Designing a minibinder against UniProt Q56419

Target sequence: MEGRTLEEVQEEVFKRHGVLVPKKELEDLAKALEEAGLLLTEKVEARLKEEEEKLKRERPMRLAGLSYPEGEREARAFLEAFRASYPGEGEEARVLLMPHLEPSRVPEVYGAALAALEKTPPPERIYLVGVAHRPLKEKAAALPVPFQTPFGPALPDLPALQALDALLPFELFNTPLAFREEHSLELPLFFLKGRFPEARVLPLLVARRSPELGEALKVVLRDFPGLLVLAVDLSHVGPRFGDTPLTRTLAEEARRRDLGFLERLAEGEPEAALAFLGANPTRIDGVEVVASLLPLLRERKGKVLAHRLDLEAPTLSAVGAGTLVL

Starting binder sequence: SMEEKIRELAEKLAKLAQELAELAAQGEDPEELEKKMEEFIRVVLELYELTKEKNNPEAEYWLEQTIELVWEFLDAFREGNVEDAVEELMYIAEAAEWLAEALS

Predicted starting complex, target first:
């Protein structure tokens, strides 16, 4: 390990990710960091503190104009196009599993979610549970502020959020910065707010399995009924995720694992779904969400509406996405 | 054990990420910064080799997230976004600590 040259390190990085980091770029970073000096870290910390204070008041759109249109009229047309990409009918959901992958990559999977929402009575509130892509101070977190969308602000359900916080052994409102760029909430929320403009939202992130979150949510849902949404992606395979290059056989296996997982969830057997994944190496970013929410998933039967394994040819990698109603 | 090796590498990565951020803040020793960057990349590569190994679900998740954050760091670095690169180092340190804790 020690004693490798910079060039050897660059070539190893290239081989594993298809990305070359030239020695000059490393040298340029070192020079840039040196020239910035002591003030760089203080400047970053000050910026993060300022952004944290803003996030205590509202969460602005980060992906408008990138993943979905900024204007409301264009956003409604966007929703209609995604619904049309799924020709099937939905089913009423008490629990909806849907992706947070870039929508244009898996349009029929989001379309299936819209089809399910068409069959679902407008809820008073939505428990939107995403996957933290940045560390949290605790196993889970919430941000009790309006989330901006092209359809207007998604308002927080403050009484339900406060009830949830009171039941947990940790402070629920603990990491505002983790929400700043969290697409696992923003992308599903666009679709949910477009279909249920009057619903309030509980925007939740899970970083690590939290059985206490699932037990607390079971209690809160009795007093504050609503739609539970698991905003999770499925298999992550290939070099982008620290795995071997994707082959046709590995893609077929990933597809089978995703469907086997979803079908066991659809039978109301979430522990069996988790155990099924344990037999094969795969990375599903939704595992921590499912493992946290077992009390809410047990004995709920439903249906898999859609699945796609989205292939990323340049990286020889793939991400699975699915829509499940329970 | 394999889990112990991953834990030790995660602890080392967290320390290296913190040291890189601190050396950047001091701005006094470019040779030391470059050496720490090379060591950081070597540890990342060793963790990357171990991502195929089965371990507990929390560790598997945070191992994957640590590697993804490293790629975000390298992208910011390649684009010349020094402030973003330093921010990513702070997140890498925290993610690696969570990974090590999951394996405790």
């Amino acid at each position: 390990m020690e004693g490798r040259t910079l060039e050897e390190v660059q070539e190893e990085v290239f081989k594993r990710h298809g990305v070359l980091v030239p020695k000059k770029e490393l040298e340029d970073l070192a020079k840039a960091l040196e020239e910035a000096g002591l003030l760089l870290t203080e400047k970053v910390e000050a910026r993060l503190k300022e952004e944290e204070e803003k996030l205590k008041r509202e969460r602005p759109m980060r992906l408008a104009g990138l993943s979905y249109p900024e204007g409301e009229r264009e956003a409604r047309a966007f929703l209609e196009a995604f619904r049309a990409s799924y020709p099937g009918e939905g089913e009423e959901a008490r629990v909806l599993l849907m992706p947070h992958l870039e929508p244009s990559r898996v349009p029929e999977v989001y379309g299936a979610a819209l089809a399910a929402l068409e069959k679902t009575p407008p809820p008073e509130r939505i428990y939107l549970v995403g996957v933290a892509h940045r560390p949290l101070k605790e196993k889970a977190a919430a941000l009790p502020v309006p989330f901006q969308t092209p359809f207007g602000p998604a308002l927080p359900d403050l009484p339900a959020l406060q009830a949830l916080d009171a039941l947990l052994p940790f402070e629920l409102f603990n990491t505002p910065l983790a929400f700043r760029e969290e697409h696992s909430l923003e992308l599903p929320l666009f679709f949910l707010k477009g279909r249920f403009p009057e619903a309030r939202v509980l925007p939740l992130l899970v970083a690590r399995r939290s059985p206490e979150l699932g037990e607390a949510l079971k209690v809160v849902l009795r007093d504050f009924p609503g739609l539970l949404v698991l905003a999770v992606d499925l298999s992550h395979v290939g070099p982008r995720f620290g795995d071997t290059p994707l082959t046709r056989t590995l893609a077929e296996e990933a597809r089978r694992r995703d469907l086997g997982f979803l079908e066991r969830l659809a039978e109301g057997e979430p522990e069996a779904a988790l155990a099924f994944l344990g037999a094969n190496p795969t990375r599903i970013d939704g595992v921590e969400v499912v493992a946290s929410l077992l009390p809410l998933l047990r004995e709920r039967k439903g249906k898999v509406l859609a699945h796609r394994l989205d292939l990323e040819a340049p990286t020889l990698s793939a991400v699975g996405a699915g829509t499940l109603v329970l | 054990s394999m889990e112990e090796k991953i834990r030790e590498l995660a602890e080392k990565l967290a320390k290296l990420a913190q040291e890189l951020a601190e050396l950047a803040a001091q701005g006094e020793d470019p040779e030391e910064l470059e050496k720490k960057m090379e060591e950081f990349i070597r540890v990342v590569l060793e963790l990357y080799e171990l991502t195929k190994e089965k371990n507990n679900p929390e560790a598997e998740y945070w191992l994957e997230q640590t590697i993804e954050l490293v790629w975000e760091f390298l992208d910011a670095f390649r684009e010349g976004n020094v402030e973003d690169a330093v921010e990513e180092l702070m997140y890498i340190a925290e993610a690696a600590e969570w990974l090590a804790e999951a394996l405790s």

All structures and changes in binding described here were predicted by computation, not measured.

1. For the Y61V+L69W+A95E variant, predicted affinity for the target fell relative to the starting design. The mutations removed an aromatic ring from helix 3, added another further along it and placed an acid on helix 4. Neither binder could be placed reliably on the target, so contacts could not explain the loss. The start remained the parent sequence.

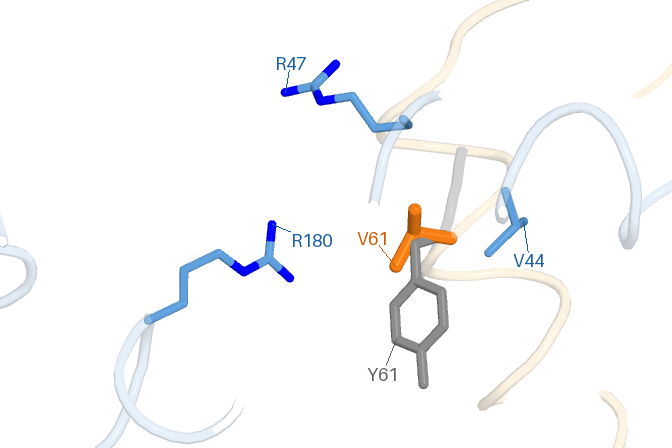
Y61V near target V44, R47 and R180, with the old binder overlaid on the new pose (old side chain gray, new one orange, target residues blue). Dashes in these pictures mark polar contacts in a single prediction; some don't hold up in repeat predictions, and the text doesn't count them.

2. The binder was altered by K54M+Q65M+E88L+W98M, and its predicted grip tightened greatly. A defined pose emerged, with M65 on helix 3 resting against target R134 and P135, and L88 on helix 4 grazing target R134. M54 and M98 made no lasting contact. Nonpolar side chains plausibly suited the target's proline ring and arginine stem, although no single mutation could be credited. This variant became the parent sequence.

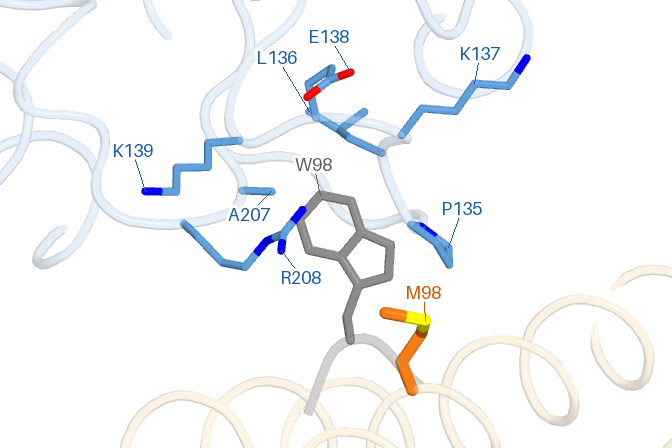
W98M, shown with target P135, L136, A207 and R208.

3. The L88K variant's predicted affinity decreased. Where leucine had only brushed target R134, lysine lay against it and formed a salt bridge with target E181. The pose also shifted, separating binder A21 from target T41. Repulsion between lysine and arginine may have outweighed the new ion pair. L88 was retained.

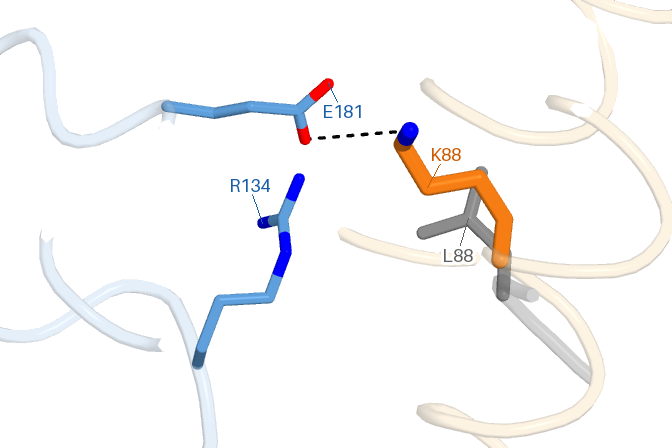
L88K, shown with target R134 and E181.

4. A25S was best read as a probable loss in modelled affinity. Alanine on helix 1 had lightly touched target L38, whereas serine hydrogen-bonded to target L38, L39 and T41. On helix 2, however, E38 lost its salt bridge to target K23, I41 left target V21, and L45 left target Q10. The local gains apparently came at a cost elsewhere, and the variant was dropped.

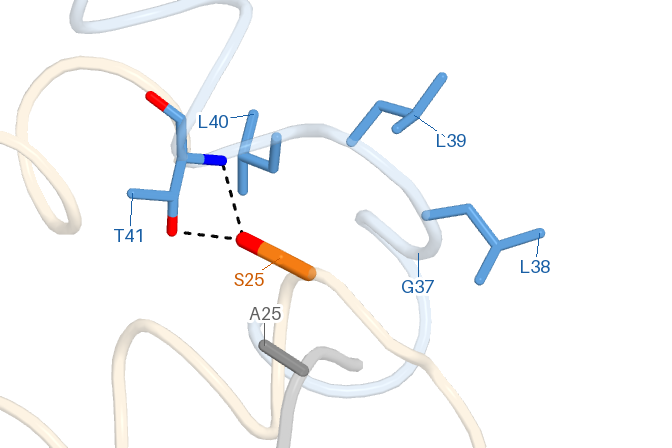
A25S beside target residues G37 to T41, with the old binder overlaid on the new pose.

5. For the I41V variant, computed affinity stayed about level with the parent sequence. Valine, one carbon smaller, still reached target V21 and L26 from helix 2, suggesting that this hydrophobic patch accepted either branched side chain. I41 was kept.

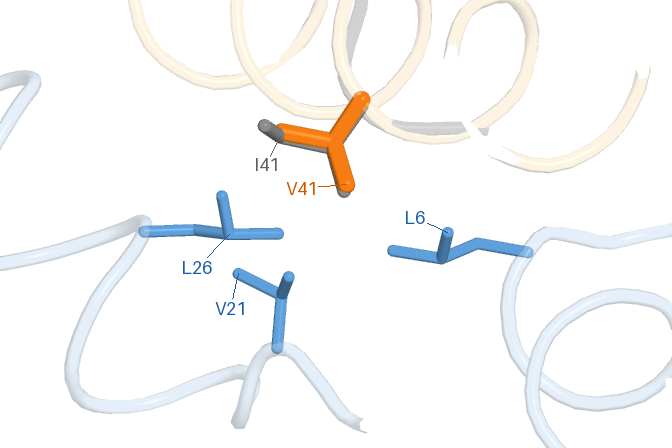
I41V, shown with target L6, V21 and L26.

6. The binder was altered by R42K+E72Q+D75E, which loosened its predicted grip. K42 lost the contacts arginine had made with target T5 and L6. Neutral Q72 offered target R134 a hydrogen bond in place of a salt bridge. Position 75 switched its salt bridge from target R240 to target R4, approaching the like-charged target E12. Any of these could have contributed, and none was carried forward.

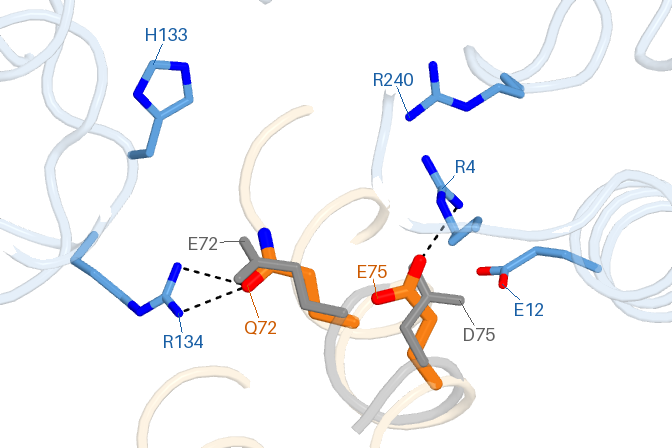
D75E and E72Q, shown with target R4, E12, R134 and R240.

7. The A25S+M90L variant's predicted affinity increased. S25, like the alanine before it, only grazed target L38. On helix 4, M90 had rested against target V44, while L90 lightly touched target V44 and E45. Since A25S alone had fared worse on the same parent sequence, M90L probably made the difference, perhaps jointly with serine. Leucine's sparse contacts did not explain why, although binder R42 gained a hydrogen bond to the backbone of target R4. Both mutations were kept.

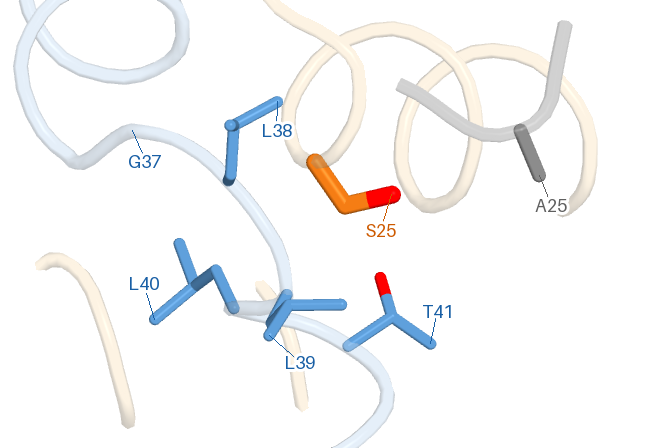
A25S near target residues G37 to T41, with the old binder superimposed on the new pose.

8. L33I+V44F+K52R+M54K+E64Q read as a probable gain in computed affinity. The mutated sites offered little explanation. I33 kept target A30 and L33 but lost target E34, and Q64 gave up a salt bridge with target R283. R52 lost lysine's hydrogen bond to the backbone of target P281 and sat near the positive target R283. K54 skimmed target A279, and position 44 remained out of contact. Elsewhere, binder S25 gained a hydrogen bond to target E42. All five mutations entered the parent sequence, their separate effects unresolved.

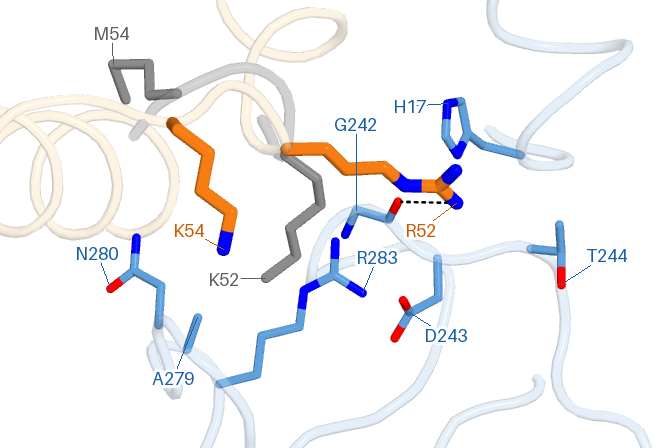
K52R and M54K, shown with target G242, D243, A279 and R283.

9. For the N55D+L90M variant, predicted affinity fell sharply. L90 had lightly touched target T41, V44, E45 and L48, but M90 held no stable contact and the binder adopted a different pose. Loop position 55 engaged the target in neither form. The result fitted the preference for leucine suggested by variant 7, although the added charge of D55 could also have mattered. The parent sequence stood.

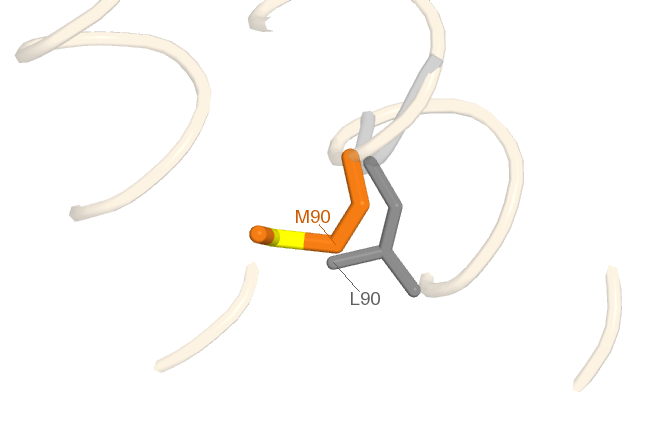
L90M, with the old binder overlaid on the new pose.

10. The binder was altered by E60D, and its modelled grip stayed much as it was. Glutamate on helix 3 had just reached target T282, and the shorter aspartate did not. That marginal contact seemed to contribute little. The mutation was not adopted.

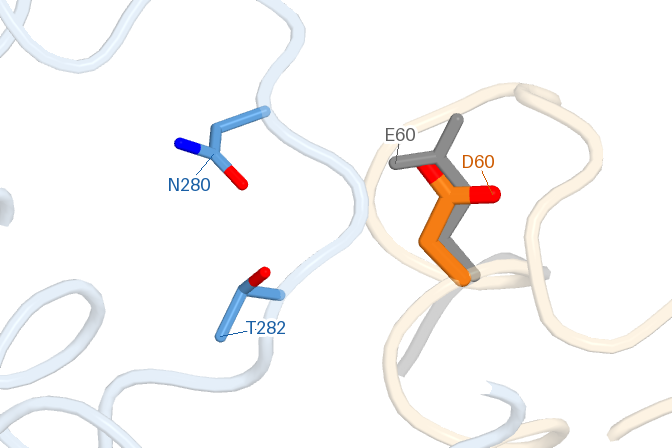
E60D, shown with target N280 and T282.

11. The A21I+W62F variant's computed affinity decreased. I21 pressed against target T41 but lacked the backbone hydrogen bond that A21 had made to it, and nearby binder S25 lost its hydrogen bonds to target L39 and E42. F62 met target R208, whereas W62 had lain against target P135. Crowding on helix 1 and loss of the tryptophan–proline contact were both plausible causes. Neither mutation was kept.

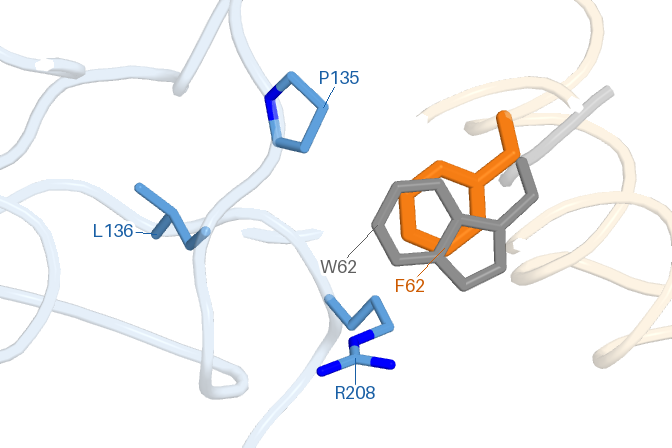
W62F, shown with target P135, L136 and R208.

12. S25G+S104D probably made no real difference to predicted affinity. Glycine lost serine's hydrogen bonds to target L39 and E42 and only skimmed that region, while terminal position 104 stayed out of contact. Binder T51 gained hydrogen bonds to target G242 and R283, which may have compensated. The parent sequence was unchanged.

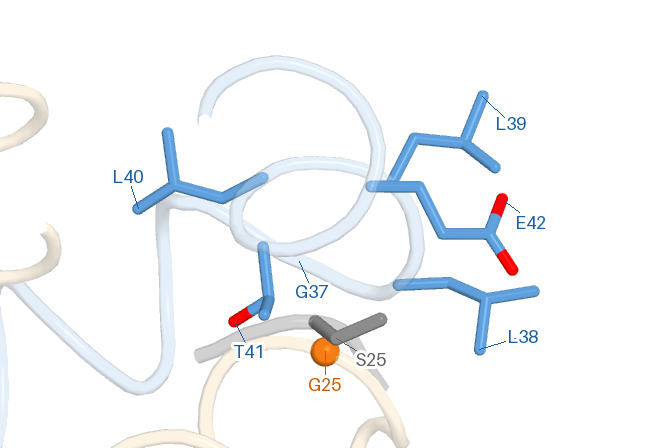
S25G beside target residues G37 to E42.

13. For the E60D+L88M variant, predicted affinity rose slightly. D60 again lost the faint contact with target T282, while M88 settled against target R134, which leucine had only brushed. Because E60D alone had changed little, L88M was the likelier source of the gain. Methionine, long and flexible like lysine but uncharged, could presumably lie along the arginine without repelling it. This variant became the parent sequence.

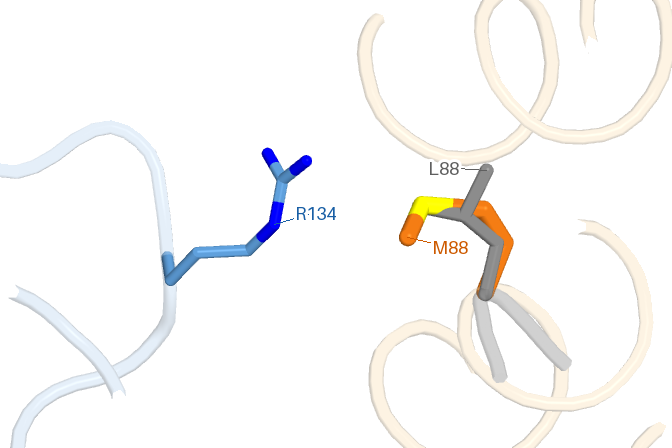
L88M, shown with target R134.

14. The binder was altered by I33Y, and its predicted grip loosened drastically. Isoleucine on helix 2 had nestled against target A30, L33 and E34. With tyrosine, no reliable binding arrangement was found. The large ring may not have fitted a helical surface that had accepted both leucine and isoleucine. I33 was retained.

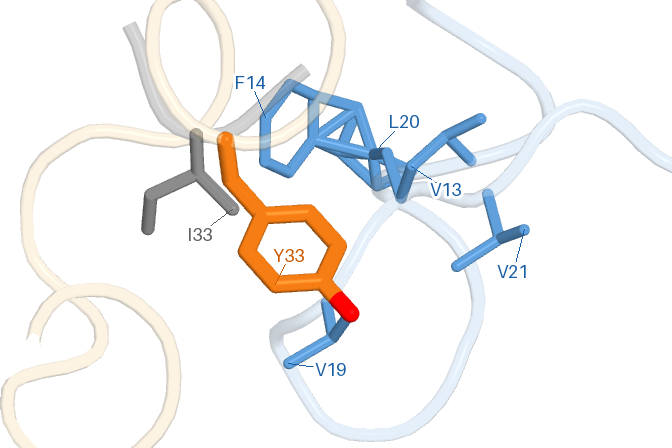
I33Y near target V13, F14, V19, L20 and V21, with the old binder overlaid on the new pose.

The best design overall was variant 13, which had a confidently modelled interface and was predicted to bind far better than the start. It carried A25S+L33I+V44F+K52R+E60D+E64Q+Q65M+E88M+M90L+W98M, with position 54 back at its original lysine.

Final binder sequence: SMEEKIRELAEKLAKLAQELAELASQGEDPEEIEKKMEEFIRVFLELYELTREKNNPEADYWLQMTIELVWEFLDAFREGNVEDAVEMLLYIAEAAEMLAEALS

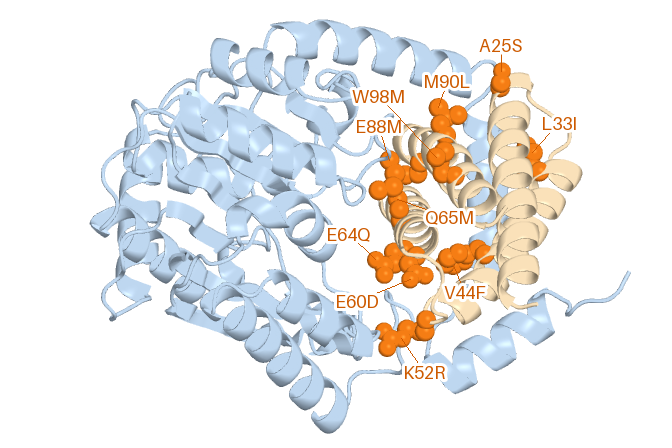
The whole final complex, with the target pale blue, the binder pale orange and side chains that differ from the start as orange spheres.

Against this target, the predictions favored a hydrophobic stripe on binder helix 2. I33, M37, I41 and L45 covered nonpolar target residues including V9, V13, V21, L26, L29 and L33. A branched aliphatic residue suited position 33, and valine was tolerated at 41. Target R134 and P135 anchored a second patch, met by the binder's aromatic W62 and Y91 and flexible, uncharged M65 and M88. Near target residues 38 to 48, the favored binders had small residues at 21 and 25 and leucine at 90.

Around these patches, the predictions favored complementary charges. Binder acids at 68, 72 and 75 paired with target R134, R240 and R283, and those at 83, 84 and 87 with target R47. Binder E38 paired with target K23, while binder R42 hydrogen-bonded to the target backbone.

The predictions argued most directly against tyrosine at binder position 33 and lysine at 88. Less certainly, because the mutations came in groups, they disfavored extra bulk at 21, methionine at 90, and replacing R42, W62, E72 or D75. They also favored preserving the interface as a whole, since a new hydrogen bond or salt bridge did not reliably help when contacts elsewhere were lost.